# Editing a nanobody against a YjjG-family nucleotidase

A phenylalanine at the end of a helix marks this site, with two glutamates just before it and a glycine-led loop just after. The target is a noncanonical pyrimidine nucleotidase of the YjjG family from Paenibacillus, possibly just one domain of it, and the binder is a nanobody. All structures and effects here come from computational prediction, and real binding may differ.

Target sequence: MQYEIILFDADDTLFDYVKAEIYALTNTFEEFGVFIMPSQLESYRKINQLLWDEYEKGAINLGQLRTERFRRLFIEYNLNLDSSIFSEKDLGIL

Starting nanobody: QVQLQESGGGLVQPGGSLRLSCAASGTDVSRYAMGWYRQAPGKERELVASIFRRSGPDYAESVEGRFTISRDNVKNTLYLQMNSLKPEDTAMYYCRDLVRGSWGQGTQVTVSS

This is the structural model for those sequences.
């Protein structure tokens, strides 16, 4: 699989995908009354890449990936948000 | 520190109504996502209603059309209006700040003839 971290060897489709994901994430945080900072966004991107690598290896399924990325982010920043509720709201916005 | 105090529970006949209240301090019910959970004896807590900053509330399928979550920004209070109550709605009801994860102490709702 040729994901790069948001670096510039990807085609326009990858960049559009990243923009949509950032927009959805920001809007979902706002629904909860929380504003995401650039450092939290950076952490999300790293977590998301690690989980996609695990998915590629068959270590997790797609449903696990979609909620696990938020669970890890929330632990890192001491947010007691429910990752399943957050994931459901994030999918519903897009 | 977020503090949440539930009230308004009690004994009610099937088909009756109750309104639960959750008085909040240390949080802002108008800004932060809030939810109502319930726990029946021997079961895990389940989310029954949630309210968000902009979009409309979400409800568990088992209570949709019967329960209504709302808030009063002046009193900083979250509400759950429960109509057409059934015996299976019998549970301890908890309010929760979904951002900080804080829980109230709970208020008992018992639906029995």
């Amino acid at each position: 699989m040729q994901y790069e971290i948001i670096l510039f060897d990807a085609d326009d489709t990858l960049f559009d995908y990243v923009k949509a994901e950032i927009y959805a994430l920001t809007n979902t945080f706002e629904e909860f009354g929380v504003f995401i900072m650039p450092s939290q966004l950076e952490s999300y991107r790293k977590i998301n890449q690690l989980l996609w690598d695990e998915y590629e290896k068959g270590a997790i399924n797609l449903g696990q990936l979609r909620t696990e990325r938020f669970r890890r982010l929330f632990i890192e920043y001491n947010l007691n948000l429910d990752s399943s509720i957050f994931s459901e709201k994030d999918l519903g916005i897009l | 520190q977020v503090q949440l105090q539930e009230s308004g529970g009690g004994l009610v006949q099937p088909g009756g109504s109750l309104r639960l209240s959750c008085a909040a301090s240390g949080t802002d019910v108008s800004r932060y996502a809030m939810g109502w959970y319930r726990q029946a004896p021997g079961k895990e807590r389940e989310l029954v209603a949630s309210i968000f900053r902009r979009s409309g509330p979400d409800y568990a399928e088992s209570v949709e059309g019967r329960f209504t979550i709302s808030r009063d920004n002046v009193k900083n209070t979250l509400y759950l209006q429960m109509n057409s109550l059934k015996p299976e709605d019998t549970a301890m009801y908890y309010c929760r700040d979904l951002v900080r994860g804080s829980w109230g102490q709970g208020t008992q709702v018992t639906v029995s003839s």

Numbering is sequential along each chain, not by an antibody scheme. At the start, the nanobody's CDR1 lies against target F32 and G33, CDR2 meets target E30, E31, F32 and K89, and CDR3 reaches target F32, V34, N80 and L81. Each step edits the template, meaning the best design so far.

## Step 1: L98→A + G101→H

Both residues are in CDR3. L98 grazes target F32, N80, L81 and D82, and G101 only brushes N80. The variant is expected to be a much weaker binder, and it has no reliable placement on the target. Such light contacts do not explain the loss, though either edit might alter the loop's shape.

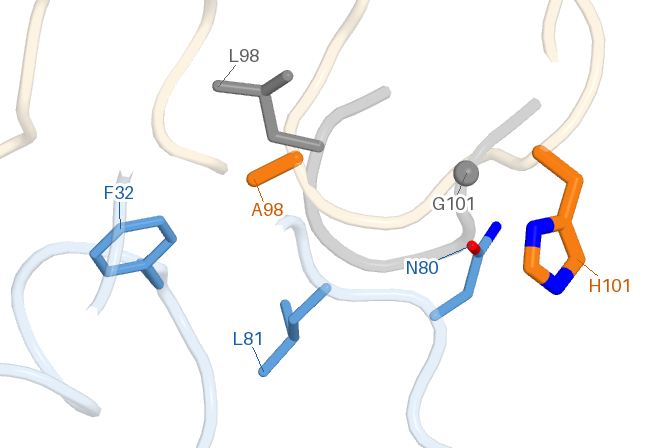
L98→A + G101→H near target F32, N80 and L81, with old side chains in gray, new ones in orange and target residues in blue. Dashes in these pictures mark polar contacts in a single prediction; the text counts only contacts that most of the models share.

## Step 2: A33→I + D58→Y

A33 in CDR1 rests on target F32 and shares a backbone hydrogen bond with it. D58 in CDR2 forms a salt bridge with target K89. The pair is predicted to weaken binding sharply, leaving the docking uncertain. Isoleucine may crowd the target's phenylalanine, and tyrosine gives up a charge pair, but the two effects cannot be separated.

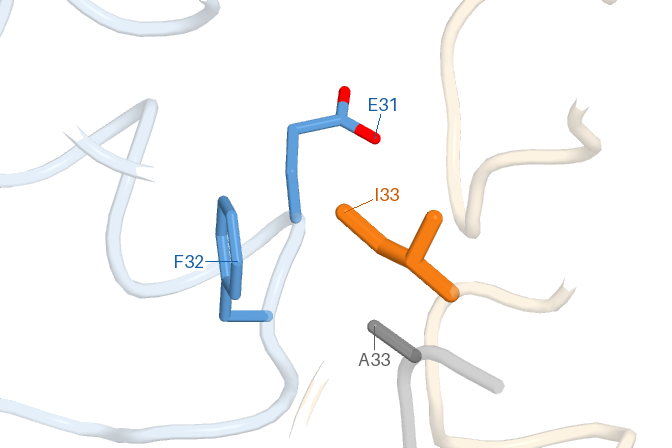
A33→I beside target E31 and F32.

## Step 3: R31→F + G101→T

R31 in CDR1 hydrogen-bonds to the backbone of target G33, while G101 sits at the fringe of target N80. A weaker binder is expected. The new phenylalanine lies against target G33 and F35, the threonine meets target N80, and binder D58 gains contact with target L94. However, the hydrogen bonds from binder positions 31 and 100 disappear, and the added packing apparently does not compensate.

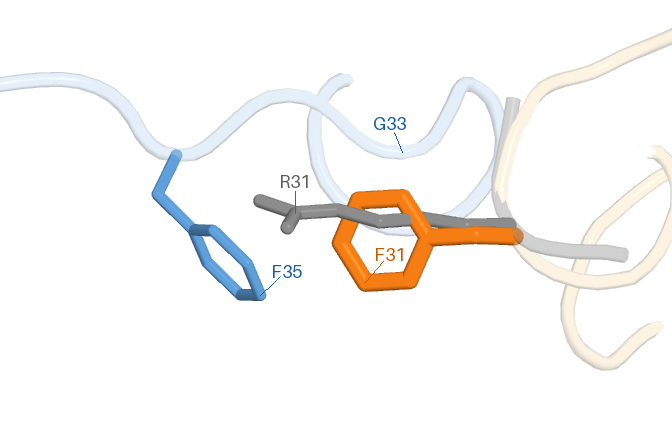
R31→F with target G33 and F35.

## Step 4: Y32→D + F52→L

Y32 in CDR1 leans on target G33. F52 in CDR2 spans target E31, F32 and K89. Together the edits are predicted to weaken binding greatly, and no clear binding mode emerges. Leucine may cover too little of the surface under the ring, and aspartate brings negative charge toward an already acidic patch.

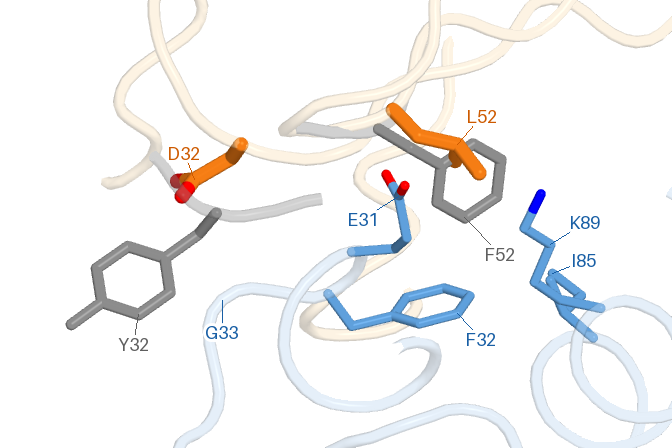
F52→L + Y32→D among target E31, F32, G33, I85 and K89.

## Step 5: R53→N + G56→T + L98→A

R53 in CDR2 lies along target E31, joined to it backbone to backbone. G56 skims target K89, and L98 lightly meets the surface around target F32 and L81. This design is expected to be a far weaker binder, with no dependable docking. It shares L98→A with step 1, which casts suspicion on that edit without isolating it.

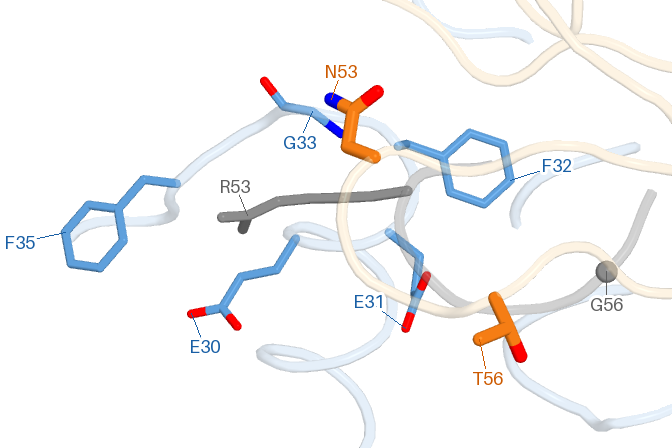
R53→N + G56→T near target E30, E31, F32, G33 and F35.

## Step 6: Y32→K + A33→P

Y32 contacts target G33, and A33 has both packing and a backbone hydrogen bond with target F32. The edits are predicted to strengthen binding, and this design becomes the template.

The nanobody shifts on the target. Binder K32 has no lasting partner, while P33 stays against target F32, although proline has no amide hydrogen to donate. Binder F52 gains target L94, and framework L47 moves from target I85 to L94. Binder R31 loses its bond to target G33, and R53 trades its backbone pairing with target E31 for a different hydrogen bond to that residue. Proline may stiffen CDR1 in a shape that suits the new fit, though lysine could also contribute.

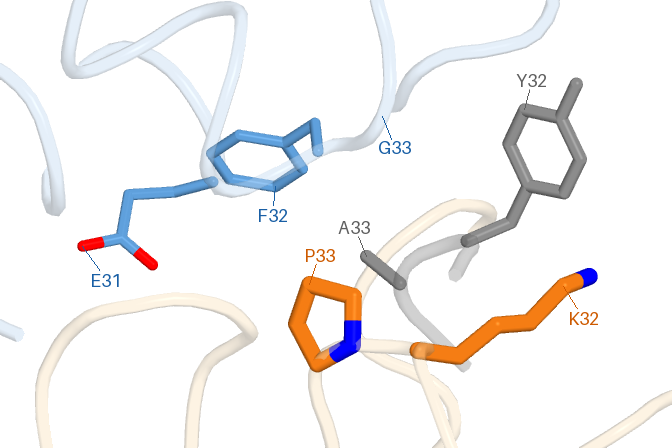
A33→P + Y32→K next to target E31, F32 and G33.

## Step 7: F52→S + V99→L

F52 now covers target E31, F32, K89 and L94, and V99 in CDR3 makes a backbone hydrogen bond with target D82. The result is expected to be a much weaker binder, and its position on the target is unresolved. Serine removes a broad nonpolar surface, a plausible cause, although leucine might also disturb CDR3.

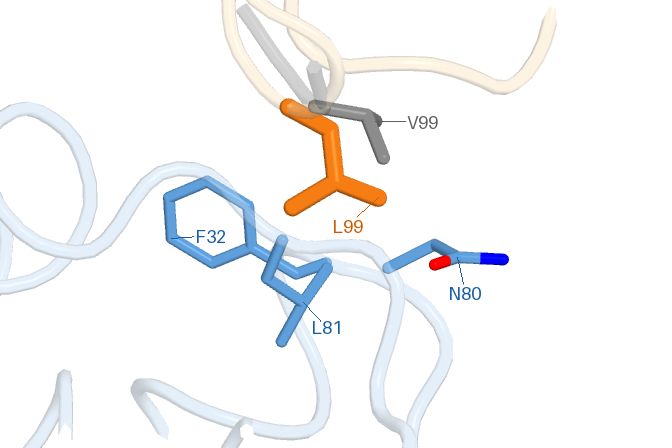
V99→L, overlaid on the template's pose, with target F32, N80 and L81.

## Step 8: F52→Y + V99→I + R100→G

F52 sits between target E31, F32, K89 and L94. V99 bonds to the backbone of target D82, and R100 rests on target N80. The trio is predicted to weaken binding severely, and no trustworthy complex results. Tyrosine adds a hydroxyl at a closely packed position, while glycine removes a contacting side chain and may loosen CDR3.

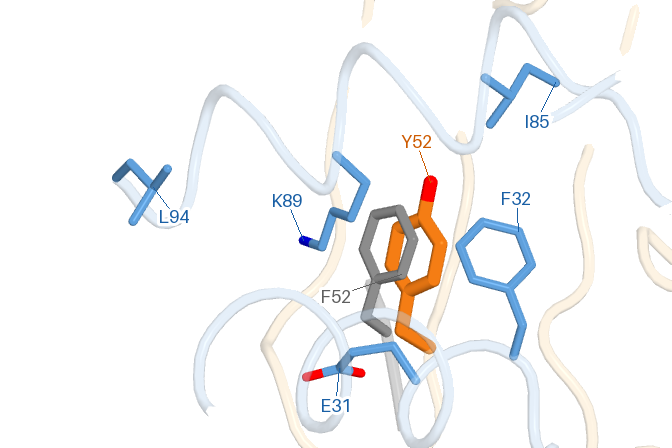
F52→Y surrounded by target E31, F32, I85, K89 and L94.

## Step 9: D97→L + L98→I

In this template, CDR3's L98 presses against target I85, which D97 only grazes. A far weaker binder is expected, with no settled orientation. Both new residues could in principle suit a nonpolar partner, so the contacts offer little explanation. The loop may depend on the aspartate or on leucine's particular shape.

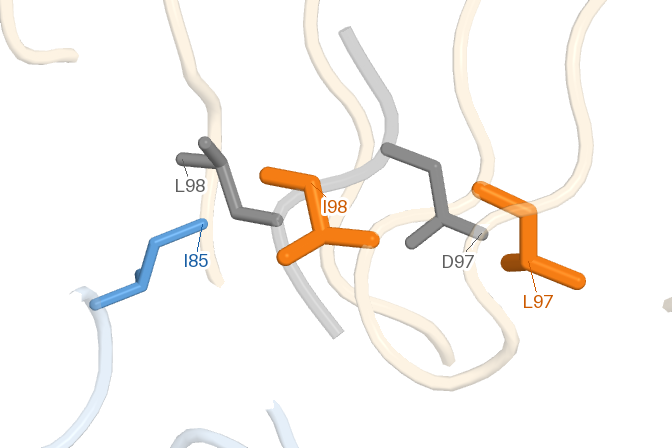
L98→I + D97→L beside target I85.

## Step 10: R53→K + R96→Q

R53 hydrogen-bonds with target E30 and E31 and stretches across E31, F32 and G33. R96 in CDR3 lies against target I85. The edits are predicted to weaken binding substantially, and the docking becomes unreliable. Keeping a positive charge at position 53 is not enough here, and glutamine may cover target I85 less well than arginine.

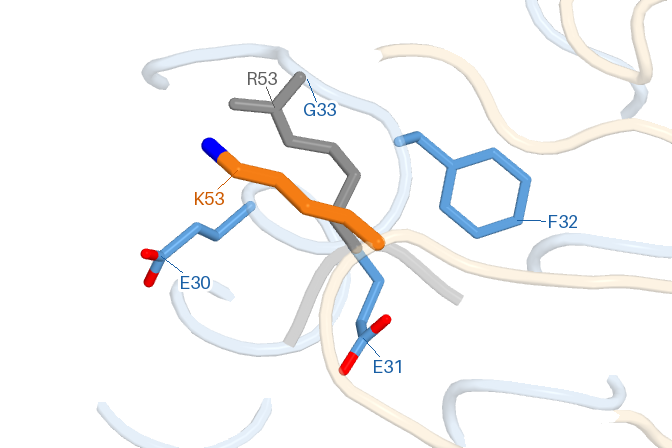
R53→K with target E30, E31, F32 and G33.

## Step 11: R53→I + D58→N

R53 runs along target E30 to G33, with hydrogen bonds to E30 and E31. D58 no longer has a consistent target partner. This variant is expected to be a stronger binder and takes over as the template.

Binder I53 keeps the backbone bond to target E31 and the packing on E31 and F32, but lets go of E30 and G33. Binder N58 meets target L94, and R54 gains packing against target E30. A compact nonpolar residue seems sufficient at 53, and a neutral amide may suit the neighboring leucine better than a carboxylate. Either edit could supply the gain.

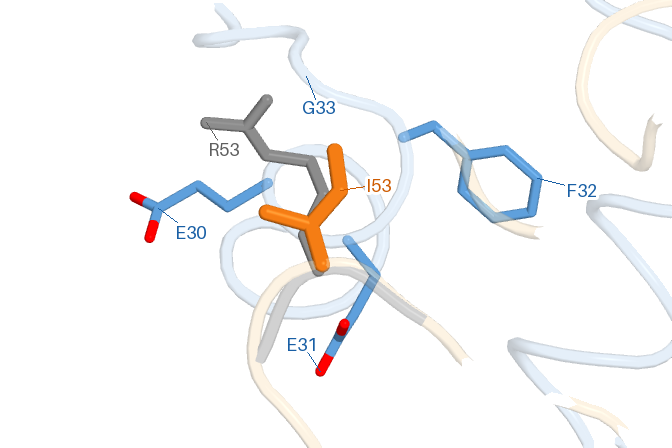
R53→I against target E30, E31, F32 and G33.

## Step 12: F52→Y + L98→R

F52 contacts target E31, F32, K89 and L94, and L98 contacts target I85. The combination is predicted to weaken binding greatly, with no credible placement. Both edits add polarity to nonpolar contacts, and a charged arginine in particular may be a poor partner for the target's isoleucine.

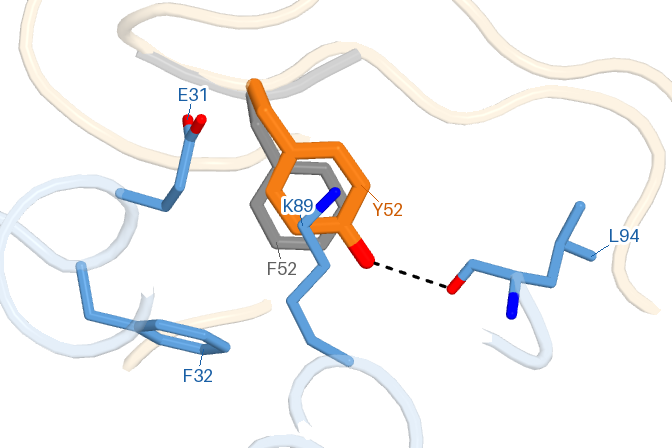
F52→Y among target E31, F32, K89 and L94.

## Step 13: F52→L + L98→V

The same residues change: F52, lying across target E31, F32, K89 and L94, and L98, against target I85. The design is expected to be a much weaker binder, and the complex is again poorly defined. Both replacements are nonpolar but smaller, which suggests that size and shape matter as well as hydrophobicity.

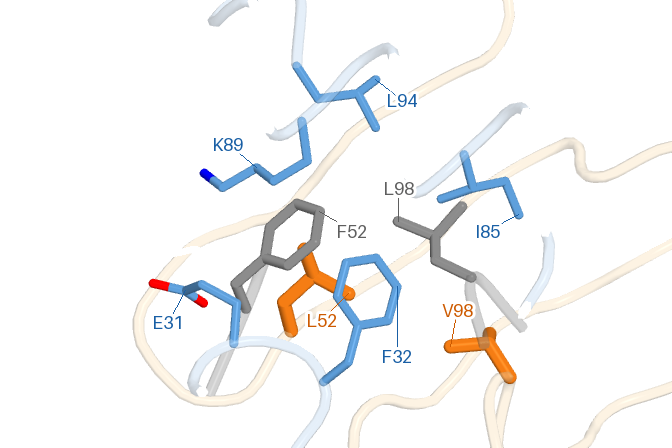
F52→L + L98→V with target E31, F32, I85, K89 and L94.

## Step 14: F52→Y + R54→I

F52 reaches from target E31 and F32 to K89 and L94. R54 in CDR2 lies on target E30 and E31, with a salt bridge to E30 and a backbone hydrogen bond to E31. The edits are predicted to weaken binding.

Binder Y52 retains target E31, F32 and K89 but loses L94. Binder I54 keeps the packing and backbone bond but cannot form the salt bridge, so either loss may count. Since tyrosine still docks here, the accompanying edits probably contributed to the larger drops in steps 8 and 12.

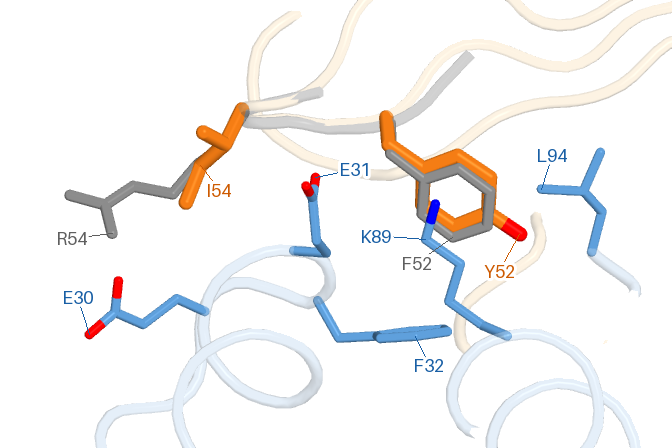
F52→Y + R54→I near target E30, E31, F32, K89 and L94.

## Step 15: S50→G + I53→F

S50 in CDR2 just reaches target L94. I53 rests on target E31 and F32, with a backbone hydrogen bond to E31. A far weaker binder is expected.

Binder G50 has no stable contact, while F53 pairs with the backbone of target E31 and covers E31, F32 and G33. Binder N58 gains a hydrogen bond to the backbone of target L94, R54 shifts its packing from target E30 to N27, and F52 loses target F32. The bulky new ring, or the flexibility of glycine, may pull CDR2 away from that aromatic contact.

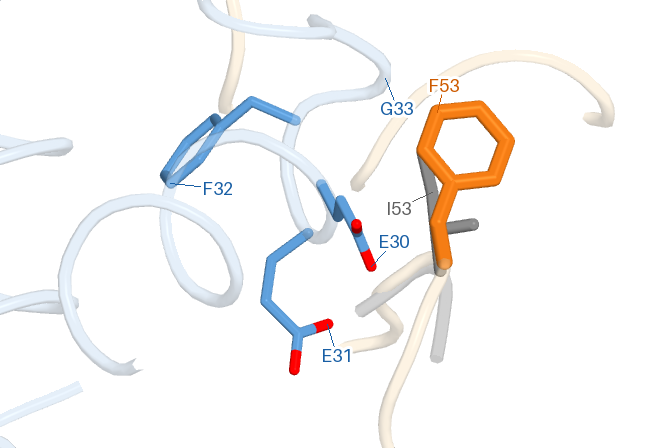
I53→F beside target E30, E31, F32 and G33.

## Step 16: I53→L + G56→S + V99→I

I53 contacts target E31 and F32, G56 has no regular partner, and V99 bonds to the backbone of target D82. These edits are predicted to strengthen binding, and all three pass into the template.

Binder L53 gives up target F32 but adds a backbone-to-backbone hydrogen bond with E31. S56 stays free of the target. I99 keeps the bond to target D82 and now touches F32 and L81, so its extra carbon plausibly fills a nonpolar gap. No edit is isolated, but V99→I is evidently tolerated here, making it a less likely culprit in step 8.

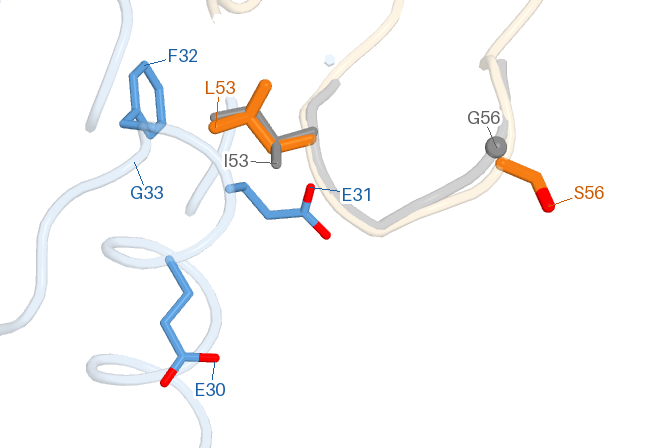
I53→L + G56→S near target E30, E31, F32 and G33.

## Step 17: P33→R + R96→V + L98→V

P33 sits on target F32, while R96 and L98 both lie against target I85. The variant is expected to be a much weaker binder and finds no convincing fit. Arginine may be too large for position 33, and the two short valines may fail to reach the target's isoleucine.

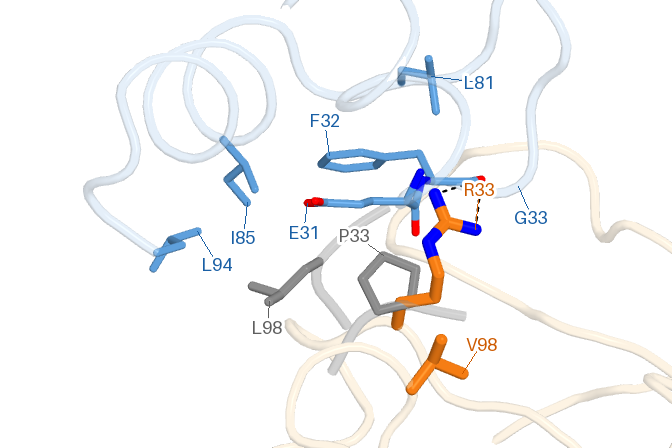
P33→R + L98→V with target E31, F32, G33, L81, I85 and L94.

## Step 18: P33→L + S55→K

P33 contacts target F32, and S55 in CDR2 hydrogen-bonds with target E31 and K89. The pair is predicted to weaken binding sharply, leaving the arrangement in doubt. Leucine may crowd the site, as isoleucine and arginine may have done. Lysine removes serine's hydroxyl and puts a positive charge near target K89.

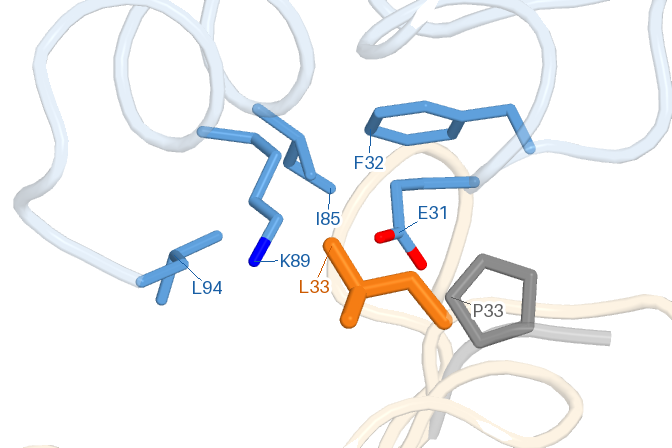
P33→L, overlaid on the template's pose, with target E31, F32, I85, K89 and L94.

## The resulting design

The best design is the one from step 16, which differs from the start by Y32→K + A33→P + R53→L + G56→S + D58→N + V99→I. It is expected to be a much stronger binder than the starting nanobody, though its predicted interface carries only moderate confidence.

Final nanobody: QVQLQESGGGLVQPGGSLRLSCAASGTDVSRKPMGWYRQAPGKERELVASIFLRSSPNYAESVEGRFTISRDNVKNTLYLQMNSLKPEDTAMYYCRDLIRGSWGQGTQVTVSS

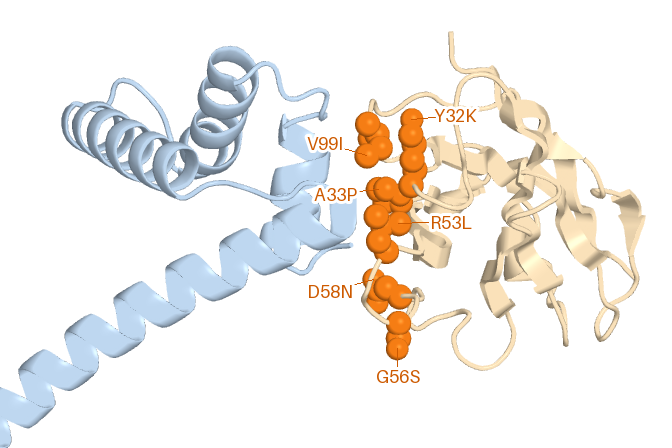
The whole final complex, with the target in pale blue, the binder in pale orange and side chains that differ from the start as orange spheres.

## What this target wants

Every step combines edits, so preferences at single positions remain inferences. The predictions favor surrounding target F32 with well-fitted nonpolar side chains: a compact proline at binder position 33, phenylalanine at 52 and isoleucine at 99, which also reaches target L81.

Along the acidic end of the helix, they favor binder backbone hydrogen bonds to target E31 from positions 53 to 55. Leucine or isoleucine suits 53, arginine at 54 pairs with target E30, and serine at 55 links target E31 and K89. Elsewhere, the favored design keeps binder R96 and L98 against target I85, L47 and a neutral N58 against target L94, and R100 on target N80.

The predictions argue against large side chains at binder position 33, an aromatic ring at 53, and replacing F52 or L98. Every variant that changes either of those two is expected to be a weaker binder, even when the substitution looks conservative.